# Editing an antibody against a HicB-like antitoxin

The target was a bacterial protein containing a HicB-like antitoxin domain.

Target sequence: MKDSARYIKIVEWNQEDQCFVGQCPGIIGPCCHGDNETEVYDELCRIVEEWLEIAKKENKKLPPPTIGKNIAKQLTKSA

Starting antibody Fv, numbered sequentially along each chain: VH: EVQLQQSGAELVKPGASVKLSCTASGFDIIDHSMHWVKQRPEQGLEWIGRIVPYYGDTKYDPKFQGKATITADTSSNTAYLQLSSLTSEDTAVYYCARLWEDNYWGQGTTLTVSS VL: DIVLTQSQKFMSTSVGDRVSVTCKASQNVDNYLAWYQQKPGQSPKALIYSATNRHSGVPDRFTGSGSGTDFTLTISNVQSEDLAEYFCQQSDQLPFTFGGGTKLEIK

Predicted structure:
């Protein structure tokens, strides 16, 4: 399993900017945008992979994984 | 205090181009979409387009495609509206604005296109 | 494009009255609707955002209500300084669009 798969990636519509915005909590904040949701997700994946490659080359400790926390249920309960 | 200060009134001839400016204070425009709106007495308020300065992304109402060009200079905290091939239909007051929850308008710039 | 219809172009009222300005959207805009006040010779001033929330400094006699397609700006205890034109605007999707306006006159 790739290291990037351990981090939840978020692509959401930004109502103010009227575009999709991609970010990866724990790795990088808002870093890519566009009108096509799937293209933004693909770009976000590439950015996260590059970030992790740089961190490993520099022998930095990787951030804690964000997966496995039942985030989807938490969102539906708070609605 | 948030303010949007627009450039002064313009009197121009048909066929020319003009570039209107909108300088922000009290916030950095890199953090917010900047919008331009046209107002004429009989046609009301018309949204022209917006720029997201963080990305340099612009979007326009189709009827202003080719007429309007929106740019931003984050170092001077200024958004611009350029209008080309001016006609009498471009005679209006032009506003810059933030059009979200923190909603602010500039004072408007009157453009008169006359031969 | 989403069309916003303000069916009353002109309204006349008296100081102390209650008046309601309506705005109907051609499709669902959820709560992405704003209200503006524009006095003669001035730029629009934001009154209401997200259909119901007053902007800072707006008197509590201005109340926004509605969601989806039917929206109302209610002005209670109308004051002489409320002489203005009132516009709705949707921010659900581009292009953003404005209502045609309602001119409020005070007798």
């Amino acid at each position: 399993m790739k290291d990037s798969a351990r981090y939840i990636k978020i692509v959401e519509w930004n109502q103010e900017d009227q575009c999709f915005v991609g970010q990866c909590p724990g790795i990088i904040g808002p870093c890519c945008h566009g009108d096509n949701e799937t293209e933004v997700y693909d770009e976000l994946c590439r950015i996260v992979e590059e970030w992790l490659e740089i961190a490993k080359k520099e022998n930095k400790k990787l951030p804690p994984p964000t997966i496995g926390k039942n985030i989807a249920k938490q969102l539906t309960k708070s609605a | 205090e948030v303010q949007l200060q627009q450039s002064g009134a313009e009197l121009v001839k048909p066929g020319a181009s003009v570039k209107l400016s909108c300088t922000a204070s009290g916030f950095d425009i890199i953090d917010h979409s900047m919008h331009w709106v046209k107002q004429r007495p009989e046609q009301g308020l018309e949204w022209i387009g917006r720029i997201v300065p963080y990305y340099g992304d612009t979007k326009y109402d189709p009827k202003f495609q080719g007429k309007a060009t929106i740019t931003a200079d984050t170092s001077s905290n200024t958004a611009y509206l350029q209008l080309s091939s001016l006609t009498s239909e471009d005679t209006a007051v032009y506003y810059c604005a933030r059009l979200w929850e923190d909603n602010y308008w500039g004072q408007g710039t009157t453009l008169t296109v006359s031969s | 494009d989403i069309v916003l219809t303000q069916s009353q172009k002109f309204m006349s009222t008296s100081v102390g009255d209650r008046v309601s300005v309506t705005c109907k959207a051609s499709q669902n805009v959820d709560n992405y609707l704003a209200w503006y006040q524009q006095k003669p010779g001035q730029s629009p001033k934001a009154l209401i955002y997200s259909a119901t929330n007053r902007h800072s400094g707006v008197p509590d006699r201005f109340t926004g209500s509605g969601s989806g397609t039917d929206f109302t700006l209610t002005i209670s205890n109308v004051q002489s300084e409320d002489l203005a034109e009132y516009f709705c605007q949707q921010s659900d999707q581009l292009p953003f669009t404005f209502g045609g306006g309602t001119k409020l006159e005070i007798k």

Every structure and binding outcome here was predicted, not measured.

## The heavy-chain CDR-H2 loop

Benchmarked against the starting design, the heavy-chain Tyr55Phe mutant ranked far higher for predicted binding. The starting antibody could not be placed reliably on the target, whereas Phe55 settled against target Val21, Pro30, Cys31, Cys32 and His33. The change removed only a hydroxyl, so this largely nonpolar patch probably preferred a bare ring. The mutant became the running best.

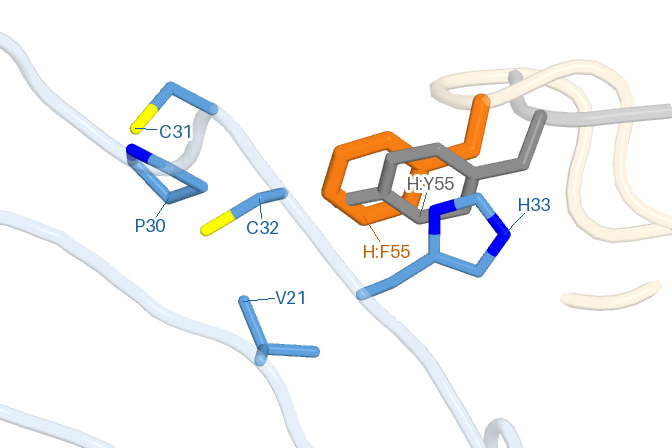
Heavy-chain Tyr55Phe, with the old side chain in gray, the new one in orange, and target Val21 and Pro30 through His33 in blue. Dashes in these pictures mark polar contacts in a single prediction; the text follows the consensus of the predictions, so the two can differ.

The takeaway for heavy-chain Tyr54Ser was that predicted binding deteriorated sharply. Tyrosine had rested on target Pro30 and hydrogen-bonded to its backbone, while serine made no lasting contact. Aromatic rings stack well on proline, and new packing between heavy-chain Ser33 and target Glu16 apparently could not compensate.

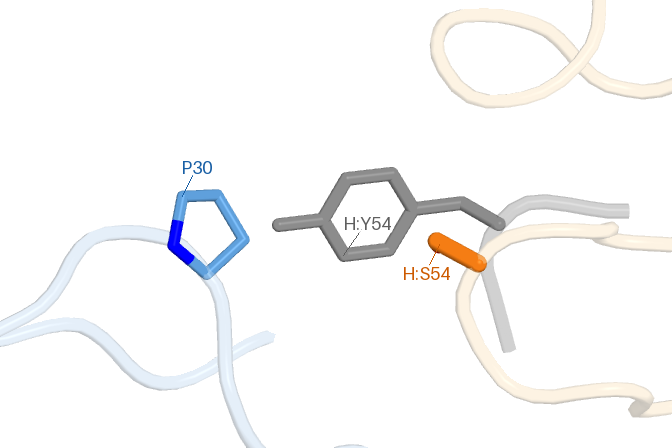
Heavy-chain Tyr54Ser beside target Pro30.

When heavy-chain Val52Asn and Phe55Leu were introduced together, modelled binding weakened. Asn52 kept valine's packing on target Asp17 and added a hydrogen bond, but Leu55 reached only His33 of the target patch. Elsewhere, heavy-chain His35 gained a hydrogen bond to target Glu16 and heavy-chain Arg50 a salt bridge to target Asp17, while heavy-chain His32, Ser33 and Lys59 lost hydrogen bonds. The missing ring was a plausible cause, though neither change was tested alone.

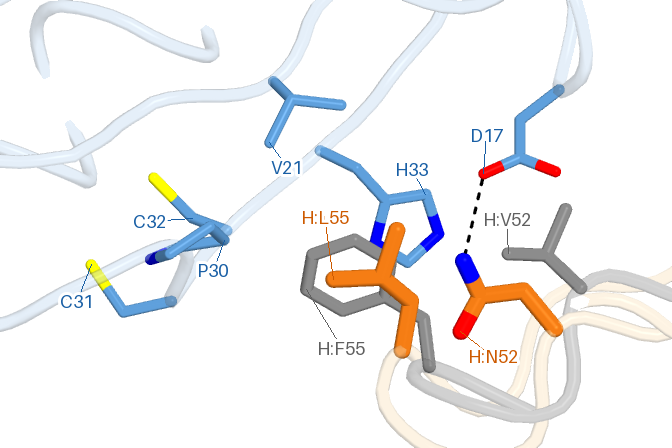
Heavy-chain Val52Asn and Phe55Leu with target Asp17, Val21 and Pro30 through His33.

## The CDR3 loops and their neighbours

The predicted affinity of the mutant pairing heavy-chain Trp100Tyr with light-chain Gln93Ser came out ahead of the running best. In CDR-H3, Tyr100 lay against target Gln15 and Glu16, just as tryptophan had. In CDR-L3, Ser93 grazed target Gln15 and Gln18, where glutamine had grazed only Gln18. Such similar contacts did not explain the gain. Both changes were carried forward.

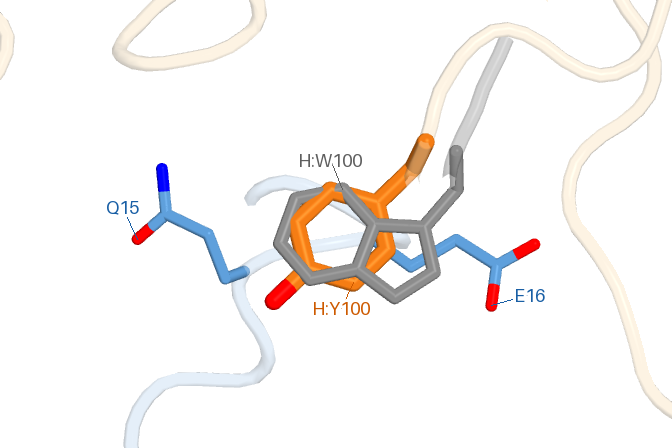
Heavy-chain Trp100Tyr beside target Gln15 and Glu16.

For heavy-chain Tyr100His with light-chain Tyr32Asn, the computed verdict was strongly detrimental. His100 held on to target Gln15 but lost Glu16, and Asn32, in CDR-L1, only brushed the Gln15 that tyrosine had packed against. Backbone hydrogen bonds from light-chain Asp92 to target Gln15 and Gln18, and from light-chain Leu94 to Gln18, also disappeared. The smaller side chains may have left this stretch of the target poorly supported.

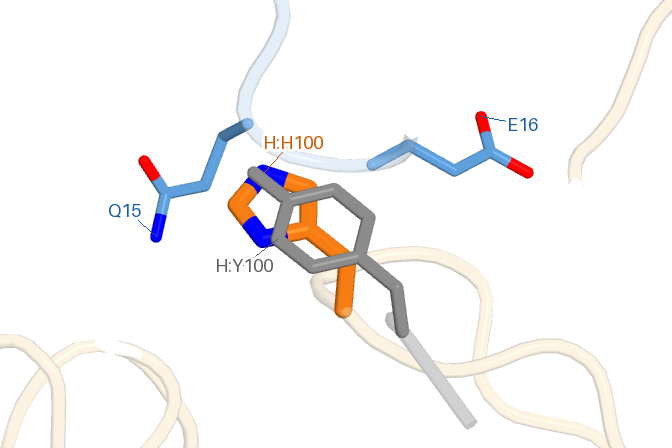
Heavy-chain Tyr100His beside target Gln15 and Glu16.

Against the running best, the heavy-chain double reversion Phe55Tyr and Tyr100Trp ranked far lower for predicted binding. Trp100 still met target Gln15 and Glu16, but Tyr55 covered only target Cys32 and His33. Heavy-chain Tyr54 also lost its packing on target Pro30, and heavy-chain Asp57 its hydrogen bond to target His33. Together with the first mutant, this suggested that the hydroxyl kept the ring from seating fully.

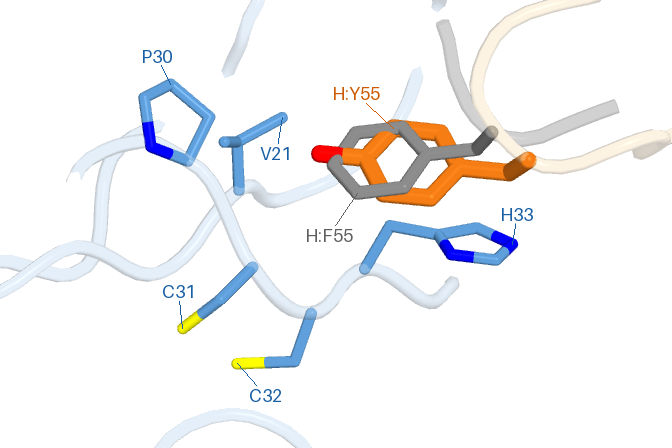
Heavy-chain Phe55Tyr with target Val21 and Pro30 through His33.

With heavy-chain Asp57Gln and light-chain Ser93Pro, the upshot was a steep fall in predicted binding. Gln57 stayed against target His33 but lacked aspartate's hydrogen bond, while Pro93 skimmed target Gln18 and no longer Gln15. The pose shifted, and light-chain Ser91 and Asp92 lost their backbone hydrogen bonds to the target. Proline restricts backbone geometry and may have distorted CDR-L3, although either change could have been responsible.

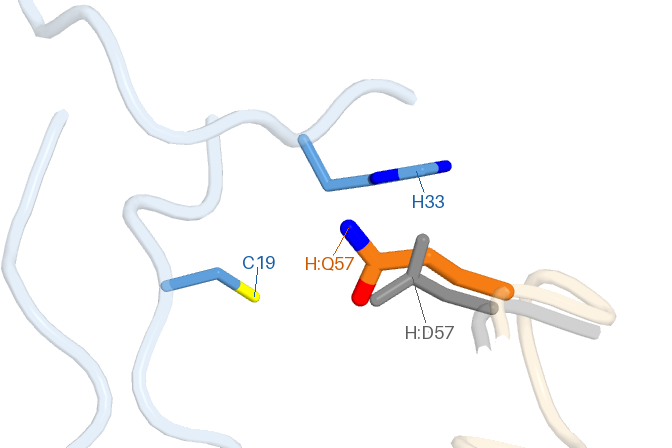
Heavy-chain Asp57Gln beside target Cys19 and His33.

## Back along CDR-H2

Once heavy-chain Arg50Lys was introduced, modelled binding weakened greatly. Lysine preserved arginine's hydrogen bond to the backbone of target Asp17 and added packing on target Gln18, but light-chain Leu94 lost its backbone hydrogen bond to that glutamine. Keeping the positive charge was not enough, though the contacts did not fully explain so large a drop.

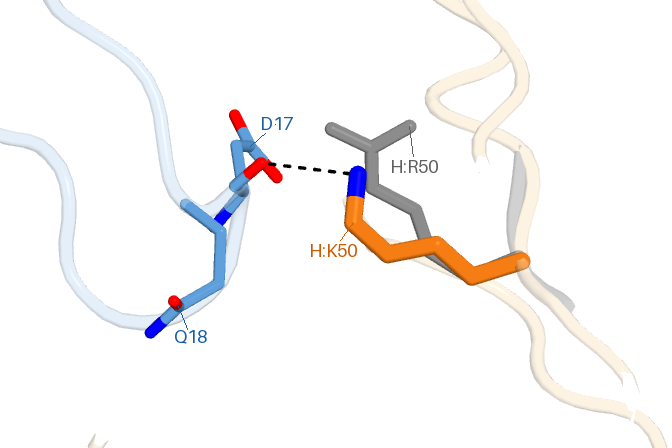
Heavy-chain Arg50Lys beside target Asp17 and Gln18.

The expected affinity of the heavy-chain Tyr54Lys and Phe55Val mutant came out far behind the running best. Lys54 gave up tyrosine's hold on target Pro30, Val55 touched only target His33, and the bond from light-chain Leu94 to target Gln18 was lost again. A flexible, charged side chain and a short, branched one probably could not replace the broad surface of the adjacent rings.

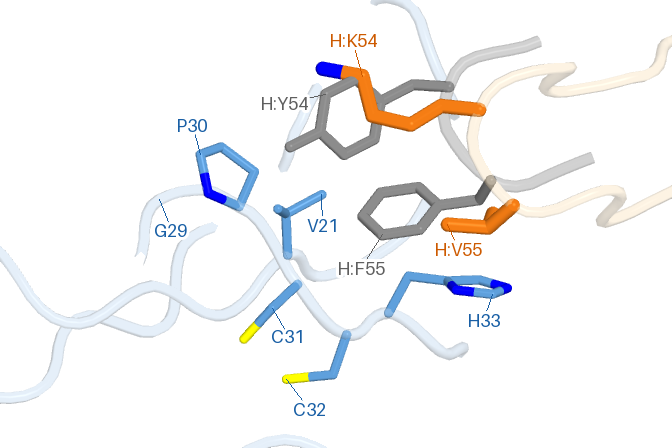
Heavy-chain Tyr54Lys and Phe55Val with target Val21 and Gly29 through His33.

## The light-chain loops

For light-chain Asp30Tyr with light-chain His55Gln, the predicted effect on binding was beneficial. These positions, in CDR-L1 and CDR-L2 respectively, made no persistent contact with the target before or after, so the contacts offered no explanation and neither change could take the credit alone. Both joined the running best.

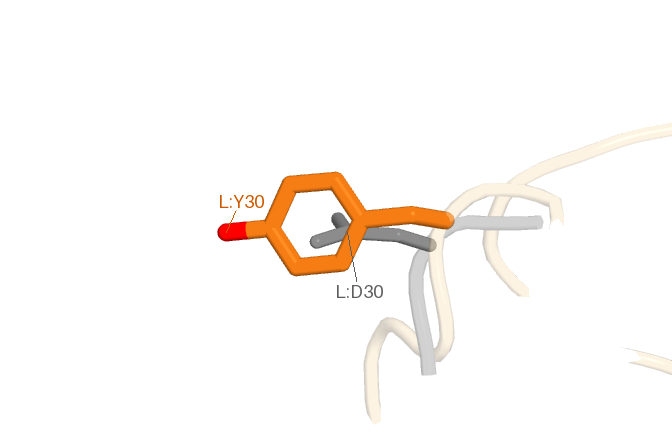
Light-chain Asp30Tyr, with no target residue near enough to be drawn.

Compared with this new running best, light-chain Phe96His ranked far lower for computed binding. Phenylalanine, in CDR-L3, had pressed against target Gln18, which histidine hardly reached. Target Gln15 also lost its packing with heavy-chain Tyr100 and light-chain Tyr32, and its hydrogen bond to the light-chain Asp92 backbone. The larger, nonpolar ring may have helped organize the surface shared by the two chains.

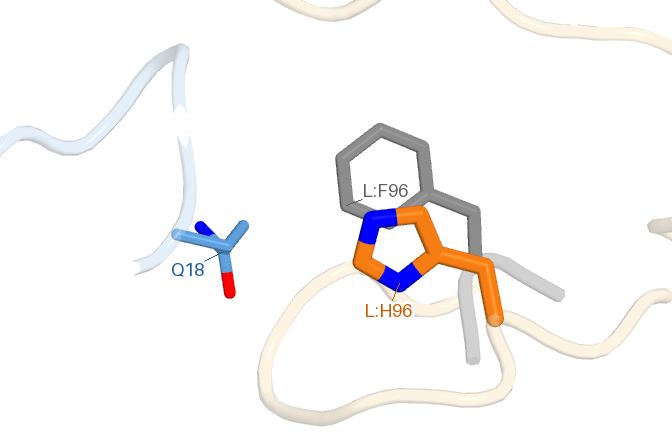
Light-chain Phe96His beside target Gln18.

## CDR-H1 and the rings of CDR-H2

The takeaway for heavy-chain Tyr54Arg with light-chain Ser93Gln was that predicted binding declined. Arg54 still leaned on target Pro30 but made no hydrogen bond to its backbone, and Gln93 grazed target Gln18 as serine had. The retained packing might explain why this loss was milder than those of the mutants with serine or lysine at heavy-chain position 54.

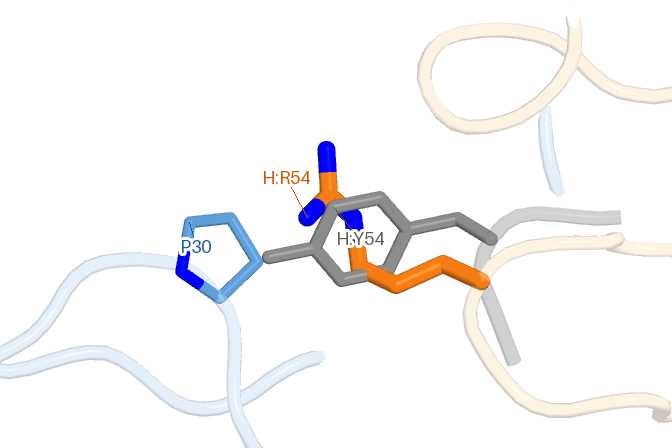
Heavy-chain Tyr54Arg beside target Pro30.

When heavy-chain Ser33Asp and Phe55Ala went in, predicted binding weakened drastically. No dependable pose emerged, so the new contacts were unknown. Ser33, in CDR-H1, had hydrogen-bonded to target Glu16 and Asp17, both of which would tend to repel an aspartate. Alanine, meanwhile, removed the ring that had covered the nonpolar patch. Either change might have been enough.

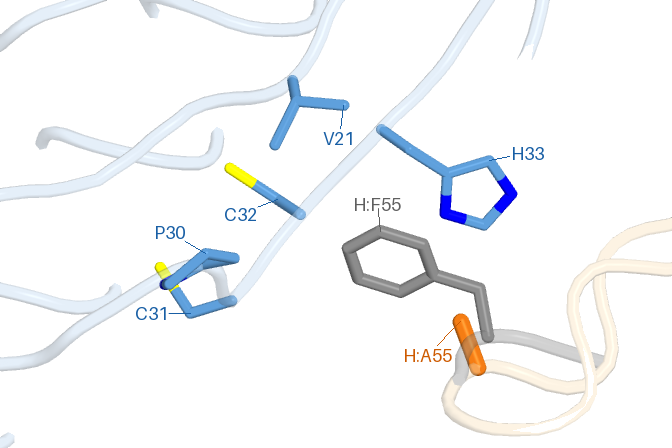
Heavy-chain Phe55Ala, laid onto the earlier design's pose, with target Val21 and Pro30 through His33.

The modelled affinity of the heavy-chain His32Tyr and Phe55Gln mutant fell far behind the running best. Its placement on the target was also uncertain. His32 had packed against target Glu16 and hydrogen-bonded to it, an arrangement that bulkier tyrosine might not reproduce, while Gln55 offered a polar amide where a ring had been. Their effects could not be separated.

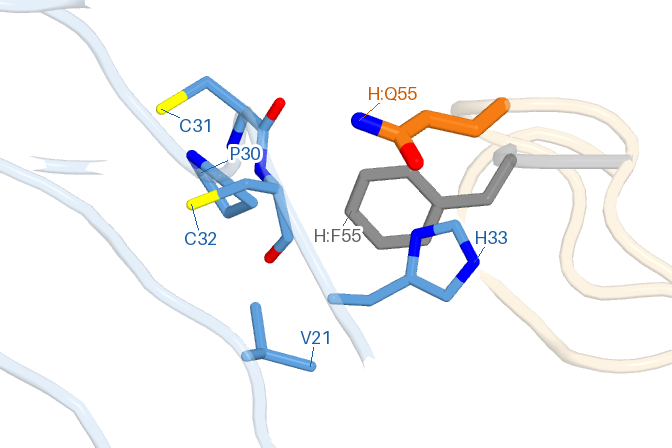
Heavy-chain Phe55Gln with target Val21 and Pro30 through His33.

For heavy-chain Phe55Asn alone, the computed verdict was severely detrimental. Phenylalanine had spanned the target patch from Val21 to His33, and with small, polar asparagine the antibody had no convincing pose. This single change supported the idea that the ring anchored the interface.

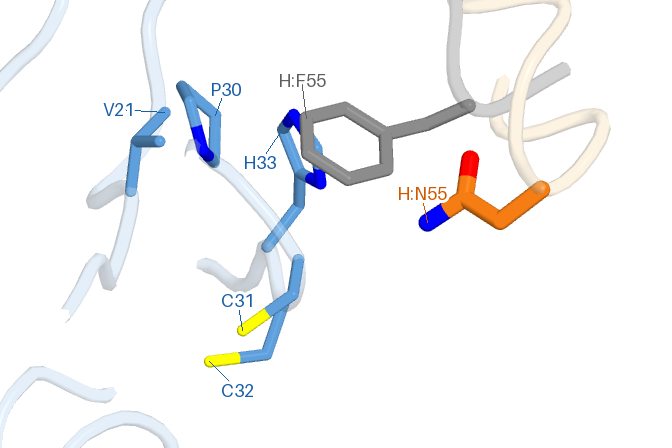
Heavy-chain Phe55Asn with target Val21 and Pro30 through His33.

## Where CDR-L3 meets CDR-H2

Set against the running best, light-chain Phe96Arg ranked far lower for predicted binding. Arginine traded the packing on target Gln18 for a hydrogen bond to the backbone of target Glu16, and light-chain Leu94 lost its backbone bond to Gln18. As with histidine, a more polar side chain seemed a poor substitute for phenylalanine's fit.

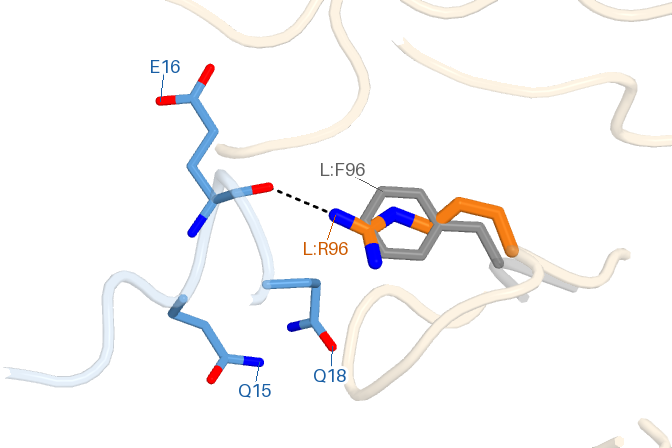
Light-chain Phe96Arg with target Gln15, Glu16 and Gln18.

The upshot for heavy-chain Arg50Asn with heavy-chain Phe55Trp was that predicted binding worsened. Trp55 covered the same target residues as phenylalanine, while Asn50 lost the hydrogen bond to the target Asp17 backbone and found no stable replacement. That pointed toward position 50, although a cost from the larger ring could not be excluded. The contacts did not explain why this drop was smaller than that of Arg50Lys.

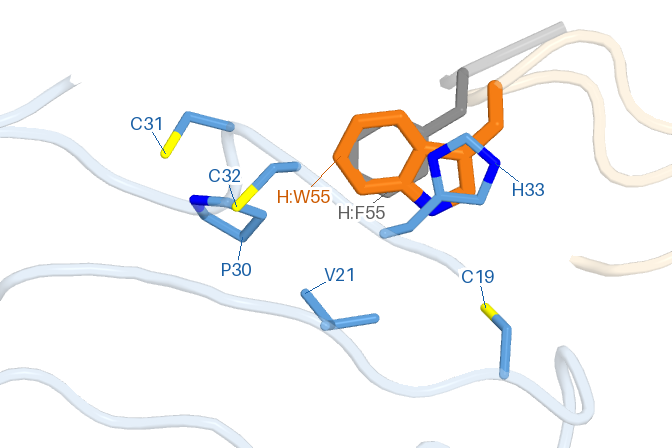
Heavy-chain Phe55Trp with target Cys19, Val21 and Pro30 through His33.

## The whole interface

The best design overall combined heavy-chain Tyr55Phe and Trp100Tyr with light-chain Asp30Tyr, His55Gln and Gln93Ser. Its predicted binding was far better than the starting design's, and its interface was modelled with confidence.

Final sequence: VH: EVQLQQSGAELVKPGASVKLSCTASGFDIIDHSMHWVKQRPEQGLEWIGRIVPYFGDTKYDPKFQGKATITADTSSNTAYLQLSSLTSEDTAVYYCARLYEDNYWGQGTTLTVSS VL: DIVLTQSQKFMSTSVGDRVSVTCKASQNVYNYLAWYQQKPGQSPKALIYSATNRQSGVPDRFTGSGSGTDFTLTISNVQSEDLAEYFCQQSDSLPFTFGGGTKLEIK

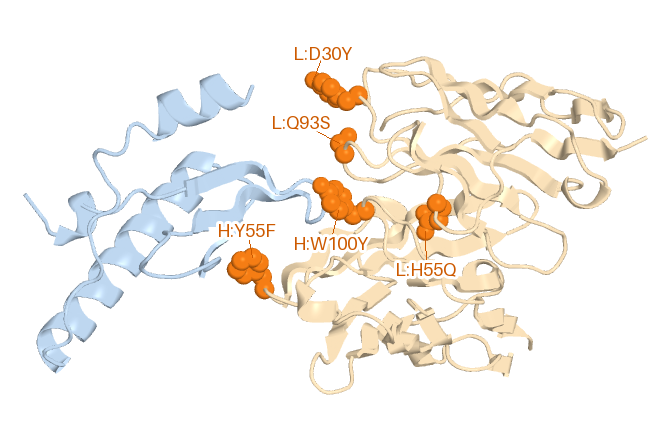
The final complex, with the target in pale blue, the binder in pale orange and the side chains that differ from the start as orange spheres.

Above all, the predictions favored phenylalanine at heavy-chain position 55, laid across target Val21 and Pro30 through His33. Beside it, they favored heavy-chain Tyr54 on target Pro30 and heavy-chain Asp57 on target His33, each combining packing with a hydrogen bond.

Along the target's polar stretch, the favored design met Glu16 and Asp17 with hydrogen bonds from heavy-chain His32, Ser33 and Arg50, while heavy-chain Lys59 formed a salt bridge with target Asp35. The rings of heavy-chain Tyr100 and light-chain Tyr32 and Phe96 lined target Gln15, Glu16 and Gln18, and the CDR-L3 backbone held both glutamines.

The predictions argued against a hydroxyl or a smaller side chain at heavy-chain 55, losing the ring at heavy-chain 54, even a conservative lysine at heavy-chain 50, and polar or charged replacements at light-chain 96. Less certainly, since they came only in paired changes, they also discouraged an acid at heavy-chain 33 and a proline at light-chain 93.